The target is a DUF4362 domain-containing protein from Planomicrobium sp. CPCC 101079.

Target sequence: MLDRHGELTNEERFTAFLKNVTLEKKDRINIISFTTEGDPIGNELIFDGSMIKLVVDSTKDQFGSGKVTEIMCKTIKEAESAEQIDYVLEGCNEGDGDIIVLAKWK

Starting nanobody, numbered sequentially along the chain: QVQLQESGGGLVQAGGSLRLSCAASGSTLSSSPKGWYRQAPGKEREFVATITYGGSTDYADSVKGRFTISRDNAKNTVYLQMNSLKPEDTAVYYCAVSVRRVANLGDYKYYWGQGTQVTVSS

Here is the predicted structure of the unmutated complex.
Amino acid sequence: MLDRHGELTNEERFTAFLKNVTLEKKDRINIISFTTEGDPIGNELIFDGSMIKLVVDSTKDQFGSGKVTEIMCKTIKEAESAEQIDYVLEGCNEGDGDIIVLAKWK
Amino acid sequence: QVQLQESGGGLVQAGGSLRLSCAASGSTLSSSPKGWYRQAPGKEREFVATITYGGSTDYADSVKGRFTISRDNAKNTVYLQMNSLKPEDTAVYYCAVSVRRVANLGDYKYYWGQGTQVTVSS
Repeated sequence: MLDRHGELTNEERFTAFLKNVTLEKKDRINIISFTTEGDPIGNELIFDGSMIKLVVDSTKDQFGSGKVTEIMCKTIKEAESAEQIDYVLEGCNEGDGDIIVLAKWK
Repeated sequence: QVQLQESGGGLVQAGGSLRLSCAASGSTLSSSPKGWYRQAPGKEREFVATITYGGSTDYADSVKGRFTISRDNAKNTVYLQMNSLKPEDTAVYYCAVSVRRVANLGDYKYYWGQGTQVTVSS
């Protein structure tokens, strides 16, 4: 699916992924996001039935780290604000804190 | 919904102490860094202190040695102990939670509380 600064294409695929996580059913999804400079960032979520692996591919971002980063997280939750619904990985074992993988306008 | 509720503000004489609390709703964002910011009349909001889930802290130079940030992860609550208060500390104090964005893991979204007034009289 594509995430163009909160403008989502094929959002139903993400909804299906979230349902499979709730059902403890293995799934994986690839999300293409874009930097403010317009460079693509690949984000893969891989649910193994227990944990969610986040794979961030910034090798095509001319202003980013240019590397692939892998982080294991326990769950994904909604964090609602006034204007957006944020989908947040929680219980991650790498780096500091929770990670927003997708935000959509309400 | 993500909600942050500050408490513990008030009026205090210079040299006094206050303890601010910020309770976050539910268990959402419980592993994210939490912090305090303040805004005096006519000034921009400024950083005061931050604490990571693991307990690592950072402070603005203007408050080092006087303010102490702590957190209770079981209660999803962050505290700011403010000692040796000065009139210059007068501001609205905001609780914040910072969450990384996947598109740029060095970029953050902040969730803000409503703020609590601290007034330090001379």

None of these binders has been made or tested, so every structure and binding effect here is a prediction.

The first variant combines R100→T, V102→I and Y111→H in CDR3, and predicted binding is sharply reduced. In the starting binder, R100 and V102 pair backbone to backbone with target I100, and the valine rests against a largely hydrophobic patch around target L54, V56 and V101. Binder Y111 hydrogen-bonds to target D86. The variant has no reliable placement, so the responsible change is unclear.

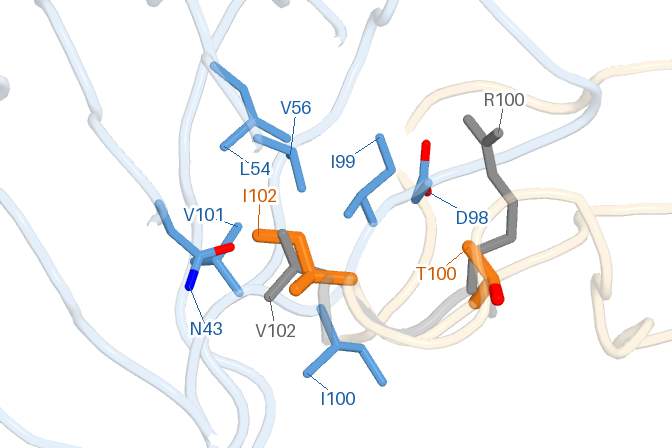
V102→I and R100→T near target L54, V56 and D98 to V101, with old side chains gray, new ones orange and target residues blue. In every panel, a dashed line is a polar contact in that particular model; the description keeps to bonds found in a majority of the models.

With S30→T, T52→S and Y111→R, the design falls far behind in the prediction. The conservative changes affect a serine that grazes target D98 and a threonine lying against target D96. Arginine might seem a good partner for target D86, but it replaces a ring that also contacts target A79. No dependable complex emerges to support that trade.

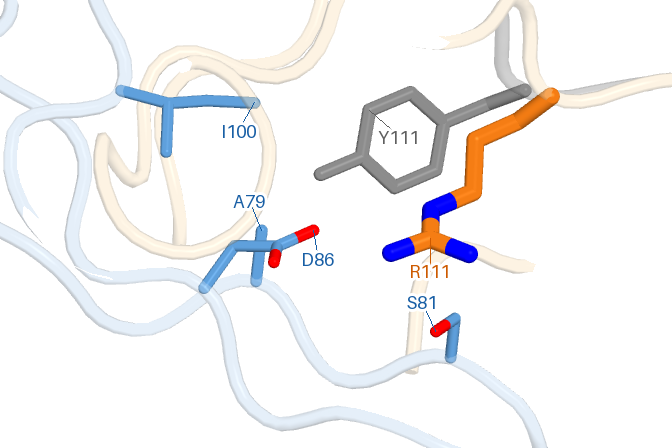
Y111→R beside target A79, S81, D86 and I100, with the variant laid onto the incumbent's pose.

V99→K, V102→Y and L105→T have a strongly negative predicted effect. Both valines cover nonpolar target surface, including I99 and I100, while the leucine makes only slight contact. Burying a charge at binder position 99 or fitting a ring at 102 could be costly, though the new pose is too uncertain to tell.

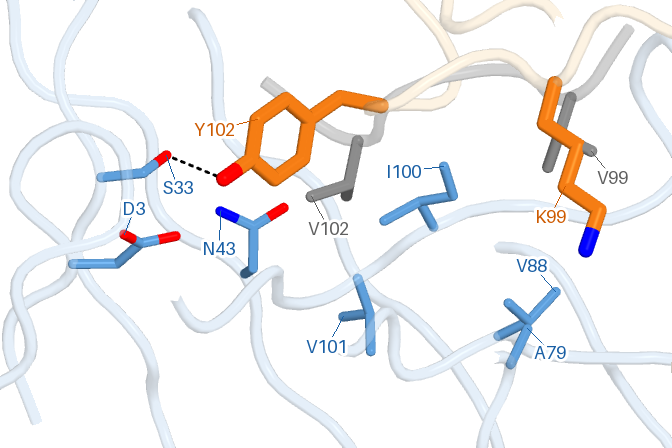
V102→Y and V99→K among target N43, A79, V88, I100 and V101.

Next come S30→T, S32→P and Y111→A, which greatly reduce predicted binding. Binder S32 holds target D98 through both backbone and side chain, and proline has neither its amide hydrogen nor its hydroxyl. Alanine likewise cannot make the tyrosine's hydrogen bond to target D86. Either loss might explain why no convincing pose appears.

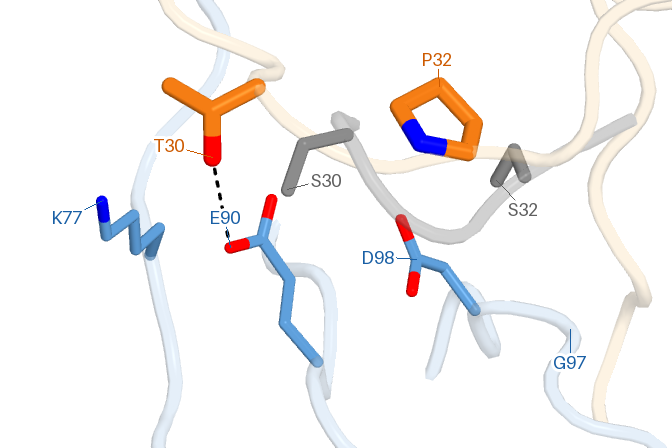
S32→P and S30→T near target K77, E90, G97 and D98.

The variant with T28→D, V102→S and K109→N comes out far behind in the prediction. Its placement is unresolved, but the chemistry suggests reasons. Aspartate brings negative charge toward an acidic surface where threonine met target A79, serine offers the hydrophobic patch a hydroxyl, and asparagine cannot keep the lysine's salt bridge to target D86.

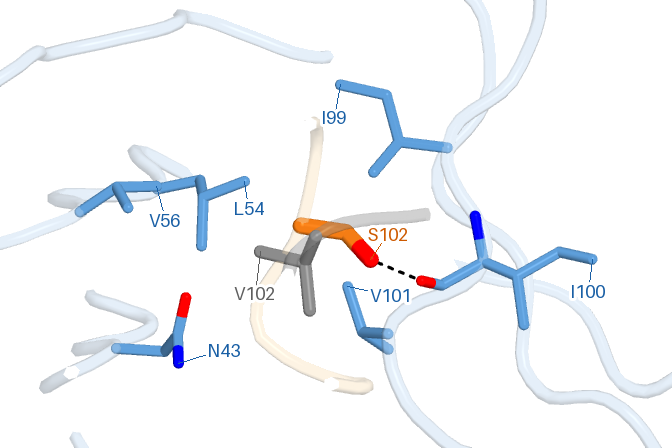
V102→S with target N43, L54, V56 and I99 to V101.

With S31→N and R101→I, predicted binding is improved, and this variant becomes the incumbent. The serine's backbone hydrogen bond to target D98 gives way to light contact between the asparagine and target G91 and D96 to D98. Binder position 101 only brushes target I100, before and after. These contacts do not explain the gain, and neither change can be credited alone.

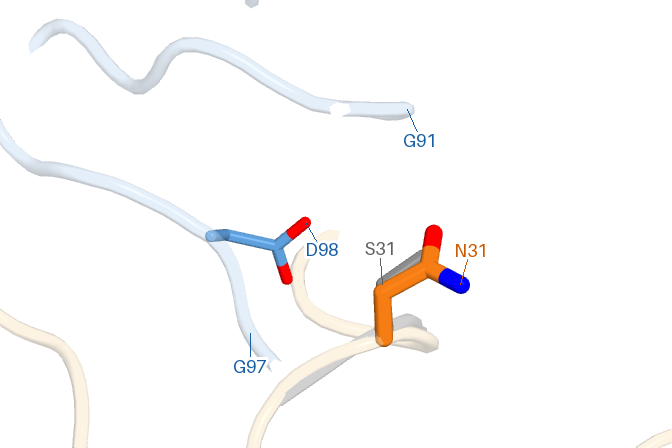
S31→N beside target G91, G97 and D98.

Adding S32→K, T52→R and A103→T to the new incumbent reduces predicted binding severely. The lysine forms a salt bridge with target D98 and the threonine settles against target I41. However, the hydrogen bonds from binder S32 to target D98, binder T52 to target D96, and binder L29 to target E90 all disappear. Complementary charge seems a poor substitute for well-placed hydrogen bonds here.

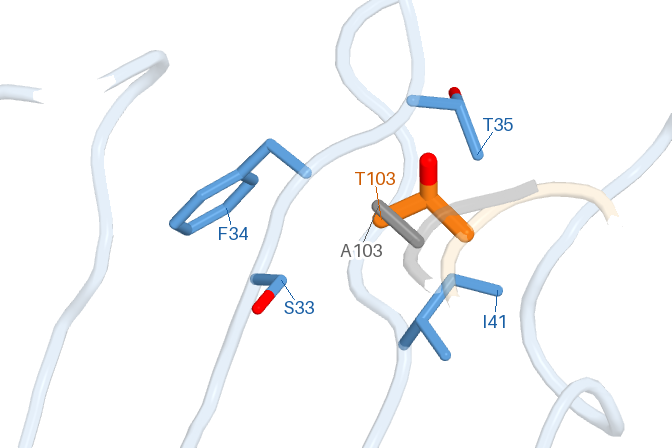
A103→T near target S33, F34, T35 and I41.

For V99→Y with R100→L, the predicted effect is strongly negative. In the incumbent, the valine fits against target D98 to I100, and the arginine side chain hydrogen-bonds to the backbone of target E94. Tyrosine may be too bulky, and leucine cannot make that bond, but there is no trustworthy pose in which to check.

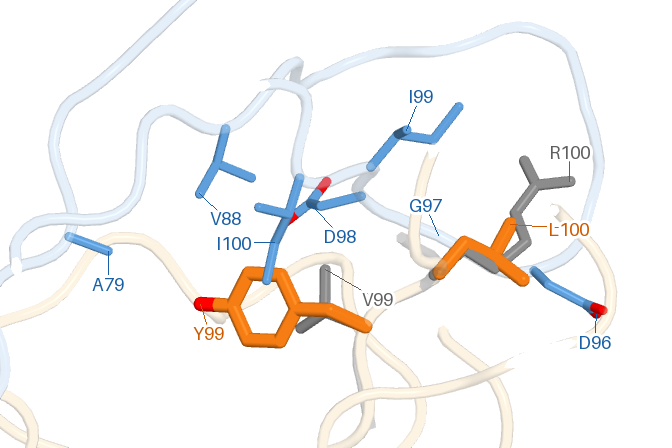
R100→L and V99→Y with target A79, V88 and D96 to I100.

L29→R and N31→A leave the design far behind in the prediction. The leucine sits on target A79 and V88, a nonpolar spot that probably suits arginine poorly, while the asparagine has little contact to lose. With the variant's position uncertain, that reading remains an inference.

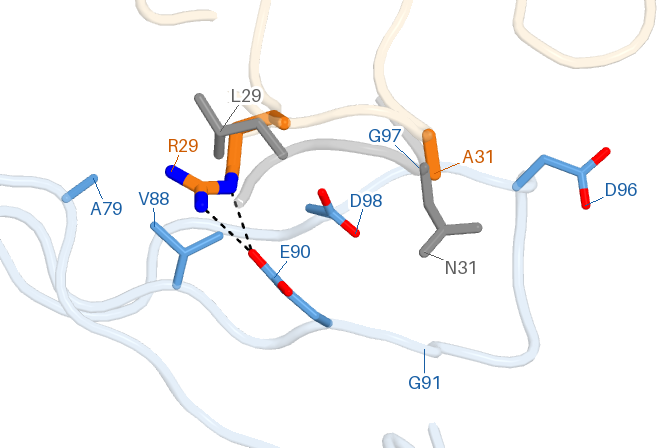
L29→R and N31→A near target A79, V88, E90 and D98.

L29→P, V102→A and Y110→N come out ahead in the prediction, and all are carried forward. Proline keeps the contact with target A79 and V88 and reaches D98, though the backbone bond to target E90 is lost. Alanine gives up target N43 and V56 but still meets L54 and V101, and keeps its backbone pairing with target I100. Binder position 110 has no lasting contact in either form.

The neighbors adjust too. Binder S27 gains a hydrogen bond to the backbone of target E80, the backbone of binder S30 bonds to target D98, and binder L105 takes up target V56, while binder T28 leaves target A79. The benefit may come from this reseating of both loops.

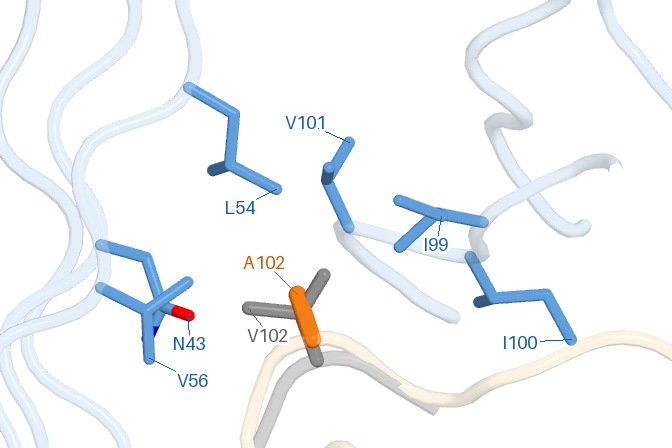
V102→A with target N43, L54, V56 and I99 to V101.

Against this incumbent, S32→G, I101→F and K109→I greatly reduce predicted binding. Glycine removes the hydroxyl that bonds to target D98, and isoleucine cannot reproduce the lysine's polar links to target Q84 and D86. The phenylalanine replaces a residue that only skims the target. No reliable complex is available to separate these effects.

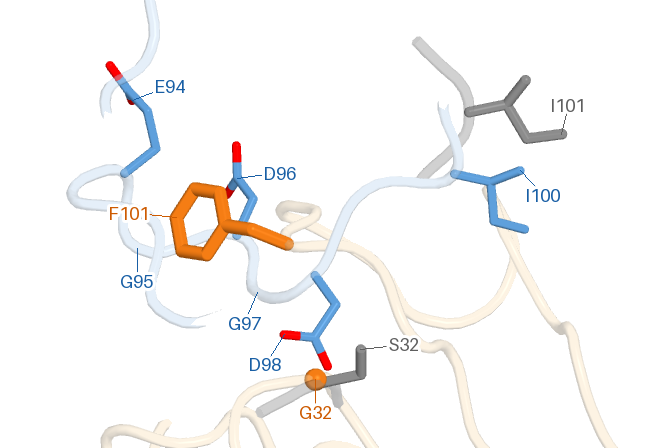
I101→F and S32→G near target E94 to D98 and I100, with the variant laid onto the incumbent's pose.

Pairing P29→A with S32→G has a large negative effect in the prediction. Alanine loses the proline's seat on target A79 and V88, and glycine loses the hydrogen bonds to target D98. Binder V2 and S27 also let go of the backbone of target E80, suggesting that a disturbance in CDR1 spreads to the nanobody's N-terminus.

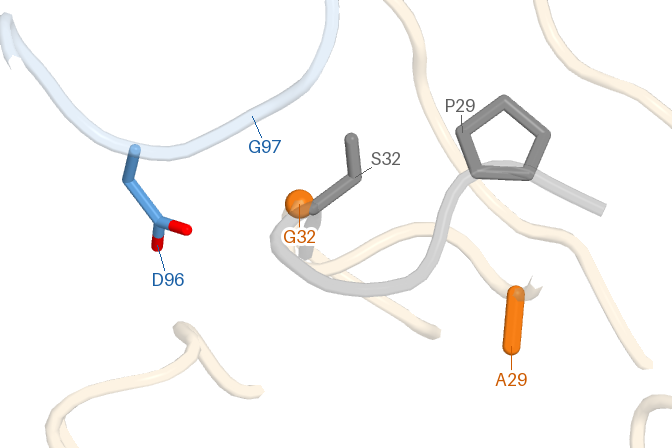
P29→A and S32→G near target D96 and G97, with the incumbent laid onto the variant's pose.

When S27→R, S30→G and Y111→L are made together, predicted binding is much reduced. Arginine lies against target E78 instead of bonding to E80, while glycine preserves the backbone bond to target D98. Leucine hardly reaches target D86, and binder K109 loses its close fit there and its hydrogen bond to target Q84. The tyrosine may therefore help position the lysine.

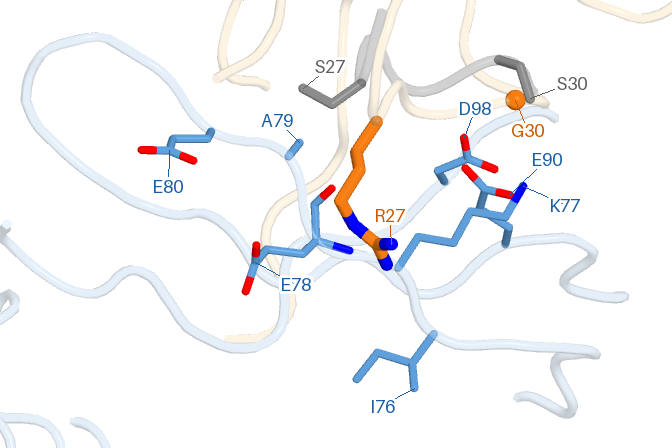
S27→R and S30→G with target I76 to E80, E90 and D98.

S32→Q, A102→L and A103→H put the variant far behind in the prediction. Each enlarges a small residue: the serine at target D98, the alanine against target L54 and V101, and the alanine loosely facing target S33, I41 and N43. Crowding is plausible, although the binder cannot be placed with confidence.

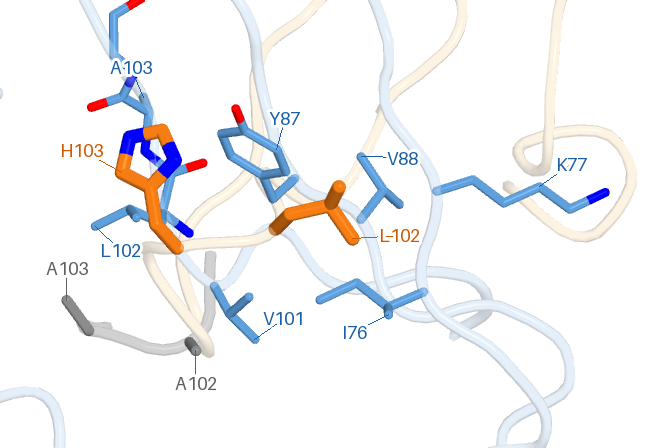
A102→L and A103→H with target I76, K77, Y87, V88 and V101 to K104, the variant laid onto the incumbent's pose.

The predicted effect of L105→T with K109→H is heavily negative. The leucine now rests on target V56 and T69, and threonine is shorter and more polar. Histidine, mostly neutral, is unlikely to sustain the lysine's salt bridge to target D86. Either could account for the lack of a settled pose.

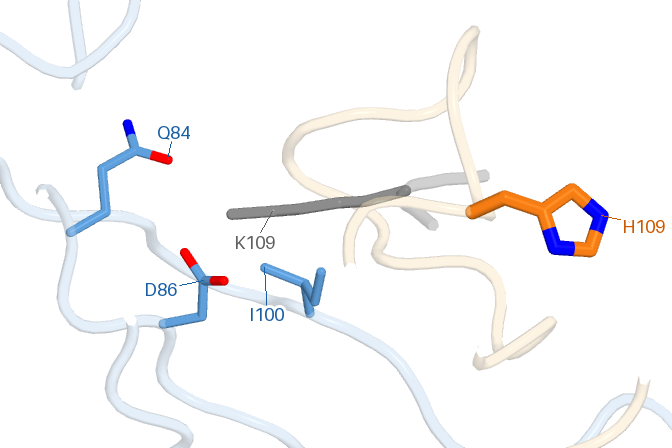
K109→H beside target Q84, D86 and I100, with the variant laid onto the incumbent's pose.

With S30→I, R100→G and A102→R, predicted binding is steeply reduced. All three original residues hydrogen-bond to the target through their backbones. Glycine may loosen the CDR3 stretch that pairs with target D98 and I100, and arginine brings a long, charged side chain to the hydrophobic patch. The modelled complex is too uncertain to confirm either idea.

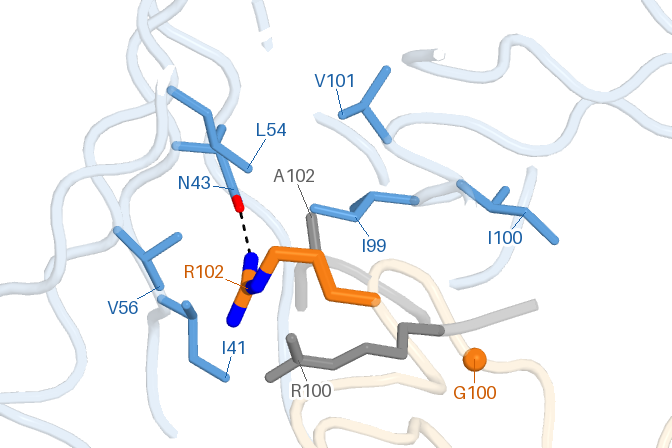
A102→R and R100→G among target I41, N43, L54, V56 and D98 to V101.

A variant carrying S27→N, S30→K and S32→Y lands far behind in the prediction. The serines hydrogen-bond to target E80 or D98, whereas their replacements make only glancing contacts. Binder N31 also loses the backbone bond to target D98 that it has in the incumbent. Larger side chains appear to keep CDR1 from closing around that aspartate.

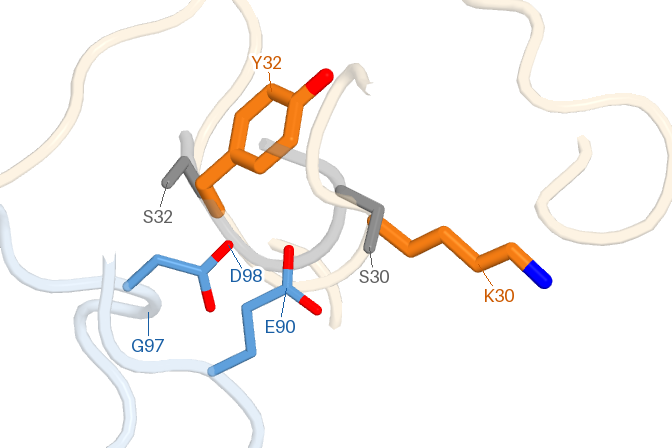
S32→Y and S30→K near target E90, G97 and D98.

S30→A, R100→K and Y111→D reduce predicted binding by a wide margin. Lysine retains the backbone pairing with target D98 and I100 and adds contact with D96 and I99, but alanine loses the serine's backbone bond to target D98. Aspartate puts a like charge beside target D86, and binder K109 loses its bond to target Q84. Repulsion probably contributes, though it is not tested alone.

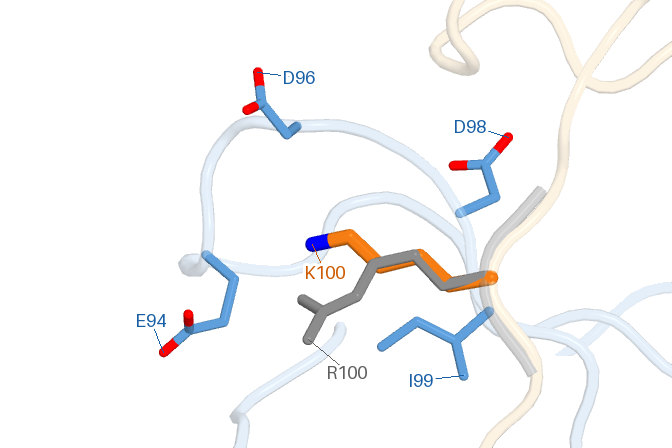
R100→K with target E94, D96, D98 and I99.

The best design overall carries L29→P, S31→N, R101→I, V102→A and Y110→N. It comes out far ahead of the start in the prediction, with an interface modelled at moderate confidence.

Final sequence: QVQLQESGGGLVQAGGSLRLSCAASGSTPSNSPKGWYRQAPGKEREFVATITYGGSTDYADSVKGRFTISRDNAKNTVYLQMNSLKPEDTAVYYCAVSVRIAANLGDYKNYWGQGTQVTVSS

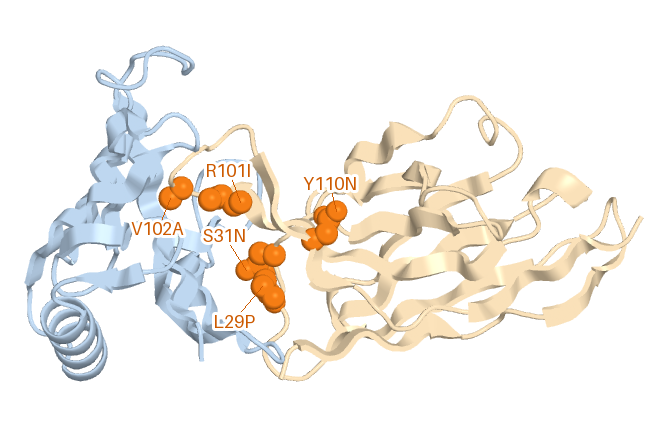
The final complex, with the target pale blue, the binder pale orange and side chains that differ from the start as orange spheres.

The predictions favor a binder whose CDR3 pairs backbone to backbone with target D98 and I100, through binder positions 100 and 102. Around that pairing they favor nonpolar side chains: valine at 99, alanine at 102 against target L54 and V101, and leucine at 105 on target V56 and T69. Valine also fits at 102, while variants with serine or anything larger than valine there fall behind. Arginine is retained at 100, although lysine can keep the same backbone bonds.

In CDR1, the favored arrangement gathers the backbone of positions 30 to 32 around target D98, with serine at 32 adding its hydroxyl. Proline or leucine at 29 covers target A79 and V88, while binder S27 and V2 hold the backbone of target E80. At target D86, the preferred partners are lysine at 109 and tyrosine at 111.

Because the changes always come in groups, these preferences are inferences. Taken together, the predictions argue against replacing binder S32, K109 or Y111, placing bulk or charge at binder positions 99 and 102, and trading close hydrogen bonds for extra positive charge merely because the target is acidic.